The target is a putative pterin-4-alpha-carbinolamine dehydratase from Pseudomonadota.

Target sequence: MIVDGLNIENEIPLWVLEGKTIQREFVFKNFKQAFEFMTLCAGYAEEIDHHPDWSNSWNKVSVSLSTHSAGALTKLDIQLAKAMDAFASQVSPN

Starting antibody Fv, with each chain numbered sequentially: VH: QITLKESGPTLVKPTQTLTLTCTFSGFSSTKSAINVSWIRQPPGKALEWLALIWYNDTKLNNPSLKSRLTVTKDTSKNQVVLTMTNMDPVDTATYYCARDMGFIPGDYWGQGTLVTVSS VL: DIQMTQSPSSLSTSVGDRVTITCRASQGISKKLAWYQQKPGKAPKLLIYEATTLESGVASRFSGSGSGTDFTFTISSLQPEDVATYFCQQGNNNISTFGQGTKLEIK

This is the structural model for those sequences.
Amino acid sequence: MIVDGLNIENEIPLWVLEGKTIQREFVFKNFKQAFEFMTLCAGYAEEIDHHPDWSNSWNKVSVSLSTHSAGALTKLDIQLAKAMDAFASQVSPN
Amino acid sequence: QITLKESGPTLVKPTQTLTLTCTFSGFSSTKSAINVSWIRQPPGKALEWLALIWYNDTKLNNPSLKSRLTVTKDTSKNQVVLTMTNMDPVDTATYYCARDMGFIPGDYWGQGTLVTVSS
Amino acid sequence: DIQMTQSPSSLSTSVGDRVTITCRASQGISKKLAWYQQKPGKAPKLLIYEATTLESGVASRFSGSGSGTDFTFTISSLQPEDVATYFCQQGNNNISTFGQGTKLEIK
């Protein structure tokens, strides 16, 4: 699928396309890491003014991204997904 | 809104230690997964990456500069400090700090500061 | 330490021409490759990250391609304001290196 000239499968291969959303579940060692991950994501989400639909249960964070104002995926969804992948690696580098 | 600015001496004598400060605003190096990197560029030459400090204080230095580099962070002042020992005329360059998001390696740069190493 | 070999070192061409610049990594870096534009006296400006993704506000005439070790930067139709030096940067293992740069001029 191409979004704003980007191939989703190539750009964010760990995310699953579900209709007009992309989804990923992040699993951490413990709640402290999961919450640190969410804290980093929240800071970036505020910077780019684009926010996830997400939930946390202990060491798991379930994320769904879409651009509600567009009624479709946009480059902002891909950008936030890439940031979340990077933050997860930084919180749990090994 | 997001800005970085390098400050420090513009003239350093050979063998002295250079200390440069990067002051940033519009983001937090502890609450955002933002890393700060140092890069230099000798006049008319290529960019050379020097060091990186992560939001969690993890540090990486260019191995070709061995132990000459120290990078530290003062989150209360939104500052990152580069220290480079035993300066030599070949270290004359414009020094930059930049934000590194990991997946975006240099989305915001300071204006740079020229440091001349001369007697 | 990953070395980046950039070519050509300089290029002179005409407005409207297609420009191609390449970077080769000494070992695989996946898509962890960025392209920068630098004008004299200015800091580098990020154009492309993750080999192919245009930074916000970058003109669509700029594009990037490649993965692994071989990467290409393209200006589809050269404009007068594109006169600059262009650099690639890799950061696969958090230790980063830049290409030597390509000085682009207009005839």

All structures and binding outcomes described here come from computation, and none has been measured.

## Mutant 1: heavy-chain positions 32 and 101

Two heavy-chain edits, S to Y at position 32 and M to L at position 101, are together predicted to boost binding over the starting design. In CDR-H1, the small S32 only grazes target L40, whereas the tyrosine rests against target G43, where the absence of a side chain can leave room for a ring. In CDR-H3, M101 lies against target Y44 and F87. Leucine keeps the Y44 contact, loses F87 in this model and forms a backbone hydrogen bond to target Q90. Neither edit can be credited alone, and both pass into the current lead.

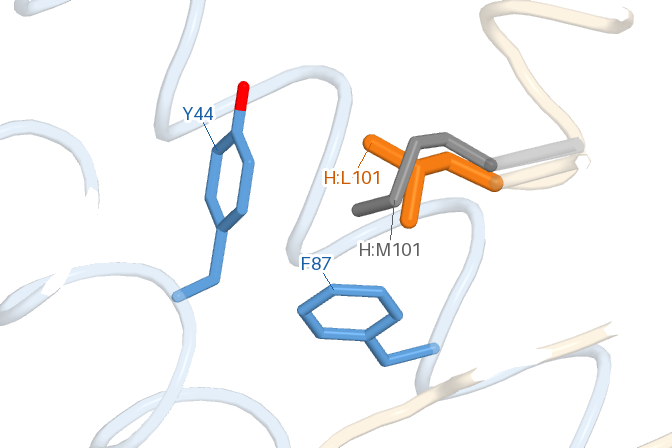
Heavy-chain M to L at position 101, with the old side chain in gray, the new one in orange and target Y44 and F87 in blue. Throughout, dashed lines are the polar contacts of just the one model drawn; the discussion ignores those that don't recur across predictions.

## Mutant 2: heavy-chain position 101

With L to F at heavy-chain position 101, the modelled interaction gets much weaker. Leucine sits against target Y44 and makes a backbone hydrogen bond to Q90, but the phenylalanine mutant cannot be placed reliably on the target. Both residues are hydrophobic, so the larger, rigid ring may simply not fit. L101 stays.

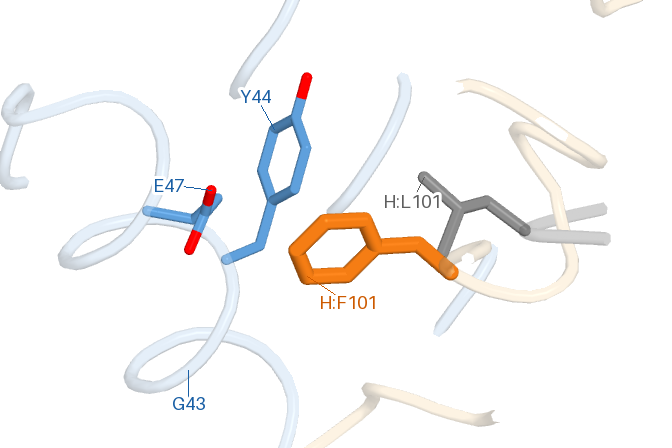
Heavy-chain L to F at position 101, beside target G43, Y44 and E47.

## Mutant 3: light-chain position 53

The light-chain edit T to S at position 53 is expected to enhance affinity. Either residue at this CDR-L2 site forms a hydrogen bond to target K82, so the contacts do not explain the gain. Serine keeps the hydroxyl and drops a methyl group, which might let the bond form more comfortably. S53 joins the current lead.

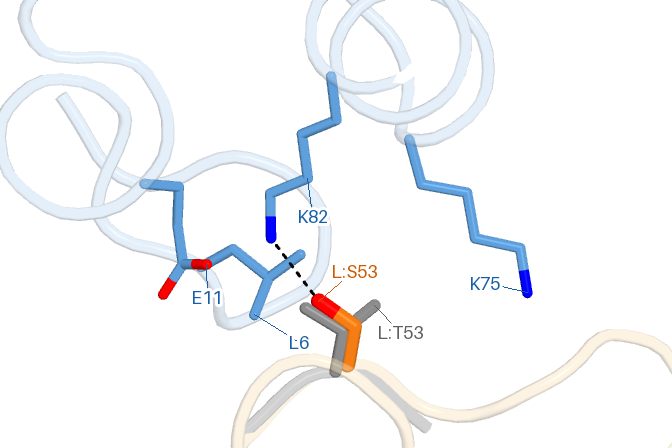
Light-chain T to S at position 53, with target L6, E11, K75 and K82.

## Mutant 4: light-chain position 92

Changing N to L at light-chain position 92 leaves predicted binding about the same. Neither the polar amide nor the nonpolar leucine makes a lasting contact with the target from this CDR-L3 site. Elsewhere, heavy-chain Y32 picks up a contact with target E36, without evident net benefit. The edit is not kept.

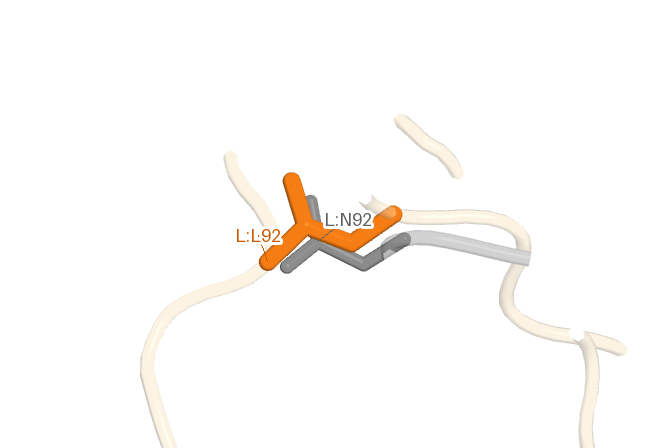
Light-chain N to L at position 92, with no target residue near enough to be drawn.

## Mutant 5: heavy-chain position 103

F to M at heavy-chain position 103 is strongly disfavored by the calculation. The CDR-H3 phenylalanine nestles among target Y44, K82, A83 and A86, a helical surface that offers a ring, two methyl groups and the hydrocarbon stem of a lysine. The methionine mutant yields no dependable bound structure. A flexible chain probably cannot cover this patch as a flat ring does, and F103 is retained.

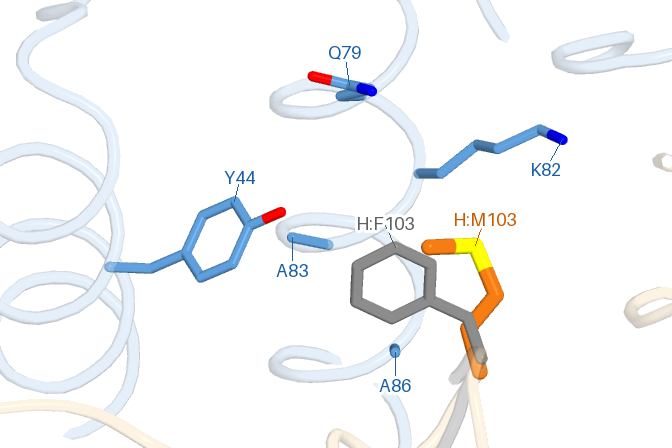
Heavy-chain F to M at position 103, among target Y44, Q79, K82, A83 and A86.

## Mutant 6: heavy-chain position 55

The mutant with Y to S at heavy-chain position 55 scores below the current lead. From CDR-H2, tyrosine hydrogen-bonds to target E36 and lies against both E36 and L40. Serine only brushes target L40 and Q90. It too has a hydroxyl, but apparently on too short a side chain to reach the glutamate. Y55 stays.

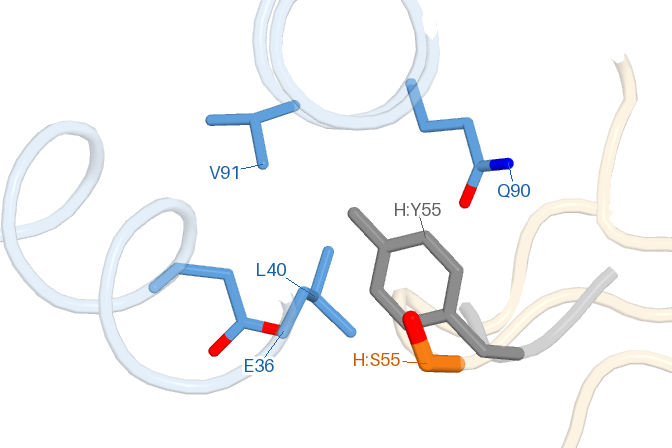
Heavy-chain Y to S at position 55, near target E36, L40, Q90 and V91.

## Mutant 7: heavy-chain position 55

Y to Q at heavy-chain position 55 is predicted to diminish binding. Glutamine is long enough to keep the contact with target L40, but it does not reproduce the hydrogen bond to E36. Distant contacts also disappear: heavy-chain I2 leaves target E47, and light-chain T52 and S53 lose their hydrogen bonds to target E11 and K82, respectively. This suggests a shift in how the whole Fv sits. The current lead is unchanged.

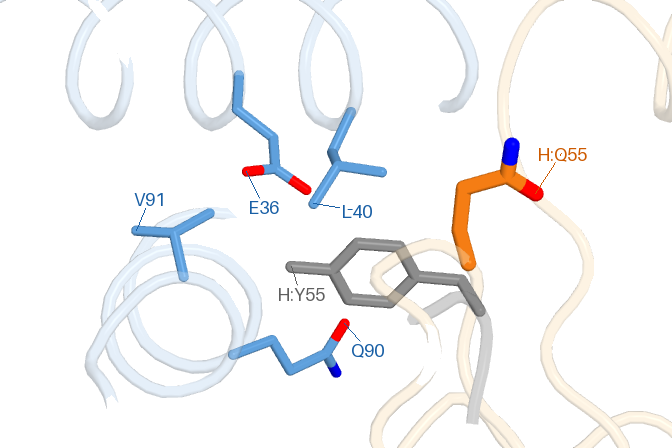
Heavy-chain Y to Q at position 55, near target E36, L40, Q90 and V91.

## Mutant 8: heavy-chain position 34

With I to P at heavy-chain position 34, the modelled interaction gets much stronger. Neither residue is in steady contact with the target, so the effect appears indirect. Nearby heavy-chain Y32 gains a contact with target E36, while light-chain N93 now touches and hydrogen-bonds to target Q90. Proline restricts the backbone and may hold CDR-H1 in a shape that suits the target. The new Y32 contact is unlikely to be the whole explanation, since it also appears in mutant 4. P34 is carried forward.

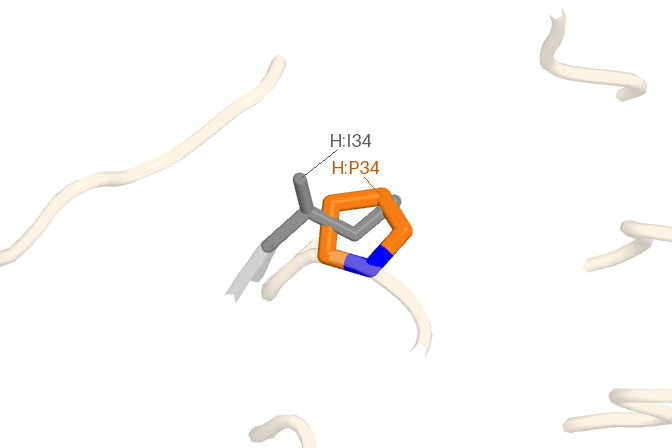
Heavy-chain I to P at position 34, with no target residue close enough to show.

## Mutant 9: heavy-chain position 30

T to I at heavy-chain position 30 is expected to reduce affinity sharply. This CDR-H1 threonine lightly touches target T39 and G43, and isoleucine makes no persistent contact. So small a loss hardly accounts for so large a penalty. The threonine hydroxyl may help to shape the loop or keep it solvated. T30 is kept.

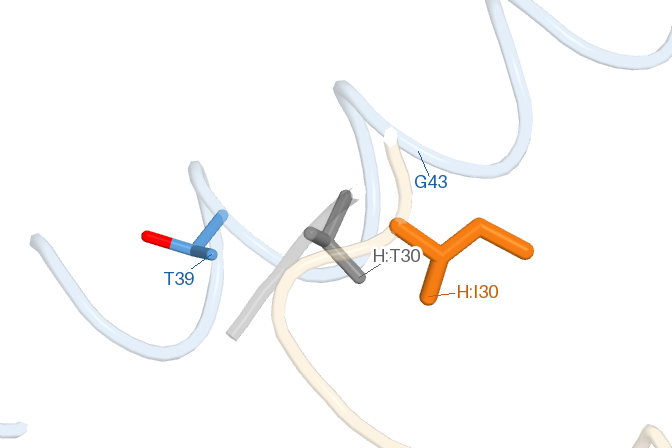
Heavy-chain T to I at position 30, next to target T39 and G43.

## Mutant 10: heavy-chain position 101

L to F at heavy-chain position 101, now in a lead containing heavy-chain P34 and light-chain S53, scores far below that lead. Leucine here touches both target Y44 and F87 and retains its backbone hydrogen bond to Q90. As in mutant 2, phenylalanine gives no trustworthy placement, which supports the idea of a poor local fit. The edit is dropped.

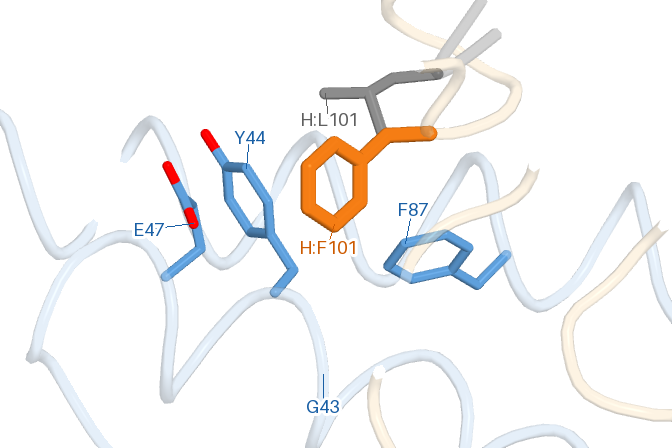
Heavy-chain L to F at position 101, with target G43, Y44, E47 and F87.

## Mutant 11: heavy-chain position 55

Y to F at heavy-chain position 55 is predicted to diminish binding greatly. Phenylalanine keeps the contacts with target E36 and L40 and adds Q90 and V91, but it lacks the hydroxyl needed to hydrogen-bond to E36. The wider contact does not compensate, perhaps because the carboxylate now lies against a nonpolar ring without its partner. Taken with serine and glutamine, this suggests that the site needs both ring and hydroxyl. Y55 remains.

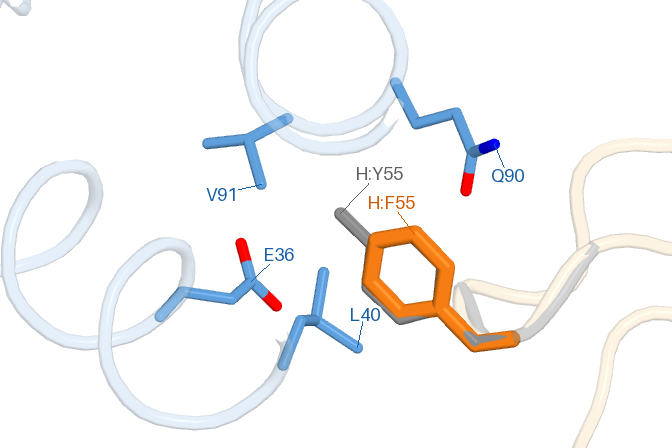
Heavy-chain Y to F at position 55, near target E36, L40, Q90 and V91.

## Mutant 12: heavy-chain position 101

L to Q at heavy-chain position 101 is heavily disfavored by the calculation. The model finds no convincing bound arrangement, so new contacts cannot be assigned. Leucine lies against the rings of target Y44 and F87, where a polar amide would probably give up water for little return. The current lead keeps L101.

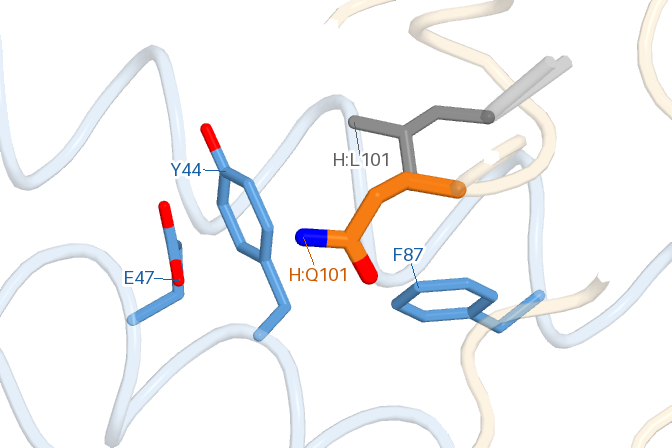
Heavy-chain L to Q at position 101, beside target Y44, E47 and F87.

## Mutant 13: heavy-chain position 60

L to F at heavy-chain position 60 scores above the current lead. Neither side chain at this CDR-H2 site engages the target consistently, and light-chain N93 actually loses its contact and hydrogen bond with target Q90. The contacts therefore leave the gain unexplained, although better packing within the antibody is possible. F60 is adopted.

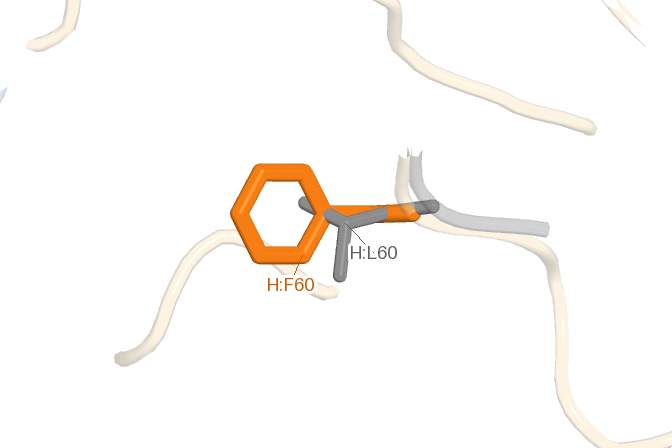
Heavy-chain L to F at position 60, with no target residue within drawing range.

## Mutant 14: heavy-chain position 54

After W to H at heavy-chain position 54, the modelled interaction is essentially unchanged. The CDR-H2 tryptophan rests on target Q90, which the smaller histidine only skims. Meanwhile, light-chain L54 gains a backbone hydrogen bond to target K75. Either the large ring contributes little or the two changes offset each other. Heavy-chain W54 stays.

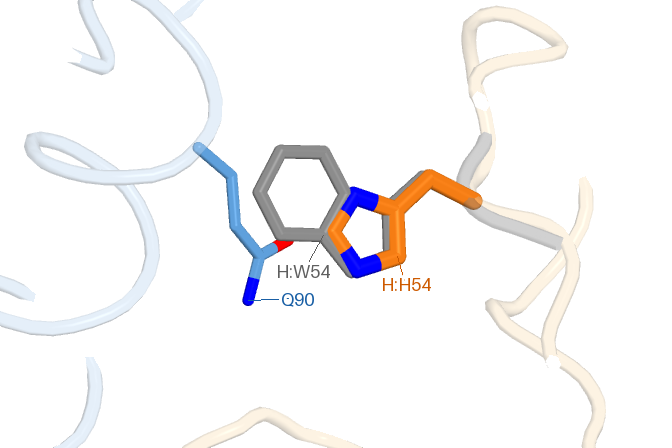
Heavy-chain W to H at position 54, next to target Q90.

## Mutant 15: heavy-chain position 56

N to T at heavy-chain position 56 is expected to reduce affinity substantially. The CDR-H2 asparagine has only a glancing contact with target Q90, and threonine is similarly marginal against E36 and Q90. However, heavy-chain L101 loses its backbone hydrogen bond to target Q90. Threonine branches close to the backbone and may distort its loop, disturbing the arrangement around that glutamine. N56 is retained.

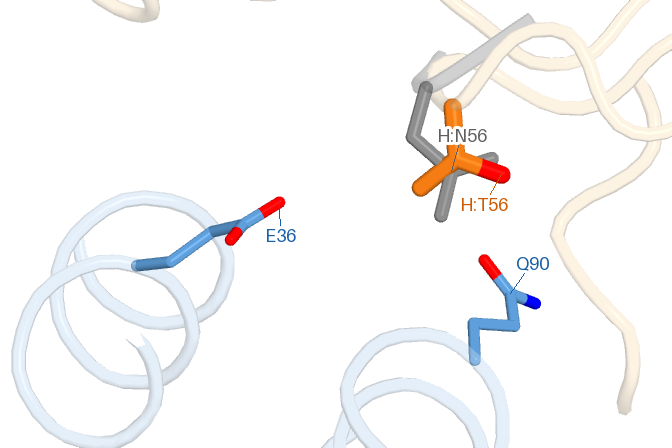
Heavy-chain N to T at position 56, with target E36 and Q90.

## Mutant 16: heavy-chain position 101 and light-chain position 50

When L to Q at heavy-chain position 101 is combined with E to D at light-chain position 50, the modelled interaction gets weaker. Q101 merely brushes target Y44, A86, F87 and Q90, lacking leucine's close packing and backbone hydrogen bond. In CDR-L2, aspartate preserves glutamate's contact and salt bridge with target K82, but puts its negative charge near target E11.

Mutant 12 makes the glutamine a likely cause, and repulsion may contribute. The penalty is smaller here, but the lead has also changed, so D50 cannot be credited with a rescue. Neither edit is kept.

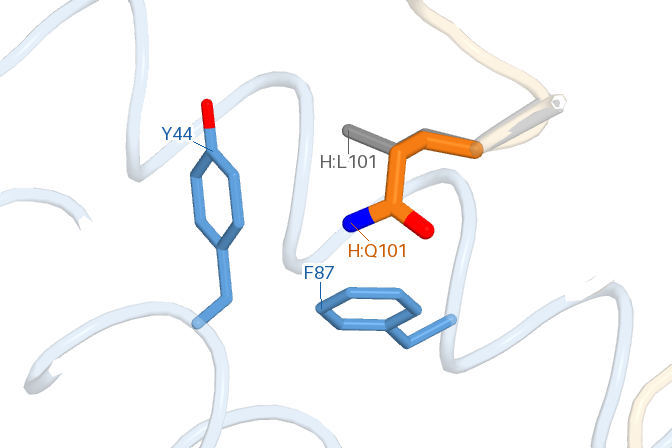
Heavy-chain L to Q at position 101, beside target Y44 and F87.

## Mutant 17: heavy-chain position 28

S to F at heavy-chain position 28 scores about level with the current lead. The CDR-H1 serine hydrogen-bonds to the backbone of target G43. Phenylalanine instead lies against target G43 and E46, and heavy-chain F103 gains a contact with target Q79. Trading the hydrogen bond for packing appears to be an even exchange, and S28 stays.

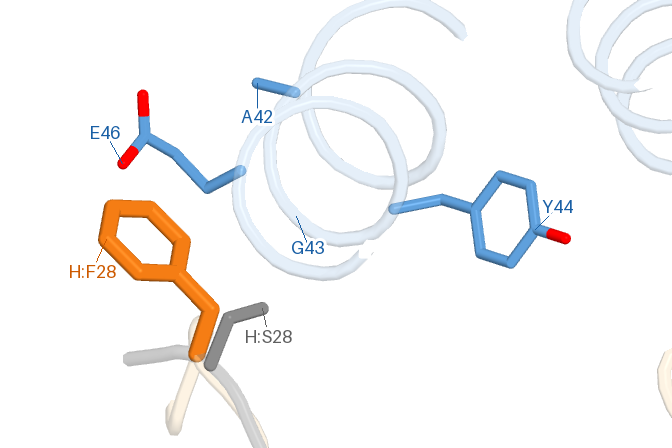
Heavy-chain S to F at position 28, with target A42, G43, Y44 and E46.

## The resulting design and what the target favors

Mutant 13 is the best design overall and scores far above the start. Its heavy chain carries S to Y at position 32, I to P at position 34, L to F at position 60 and M to L at position 101. Its light chain carries T to S at position 53.

Final sequence: VH: QITLKESGPTLVKPTQTLTLTCTFSGFSSTKYAPNVSWIRQPPGKALEWLALIWYNDTKFNNPSLKSRLTVTKDTSKNQVVLTMTNMDPVDTATYYCARDLGFIPGDYWGQGTLVTVSS VL: DIQMTQSPSSLSTSVGDRVTITCRASQGISKKLAWYQQKPGKAPKLLIYEATSLESGVASRFSGSGSGTDFTFTISSLQPEDVATYFCQQGNNNISTFGQGTKLEIK

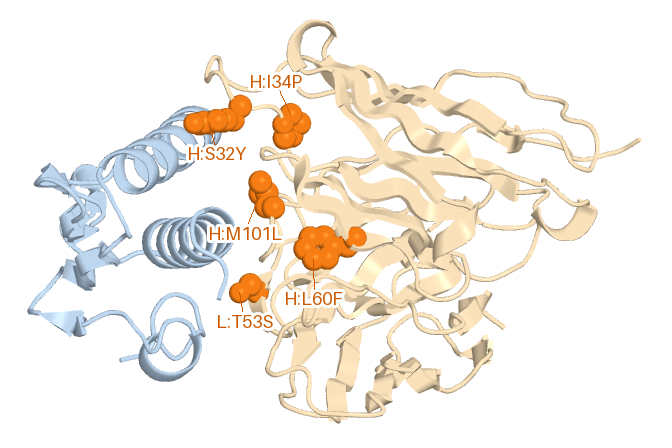
The whole final complex, with the target in pale blue, the binder in pale orange and the side chains that differ from the start as orange spheres.

The predictions favor a closely fitted hydrophobic center on the target's helices, with heavy-chain L101 against target Y44 and F87, and heavy-chain F103 among target Y44, K82, A83 and A86. Alongside, they favor tyrosine at heavy-chain position 55, covering target L40 and hydrogen-bonding to E36. Heavy-chain Y32 adds contacts with target E36, T39 and L40 in the final model.

Polar contacts surround this center. Heavy-chain R99 pairs with target E47, light-chain K31 and T52 engage target E11, and light-chain E50 and S53 engage target K82. Of these, only position 53 is varied alone, and there serine is preferred to threonine. Away from direct contact, the calculation favors heavy-chain P34 and F60, possibly as supports for the loops.

In the heavy chain, the predictions argue against a bulky ring or polar amide at position 101, a flexible methionine at 103, and loss of either ring or hydroxyl at 55. They also disfavor isoleucine at 30 and threonine at 56, so a residue that scarcely touches this target is not necessarily free to change.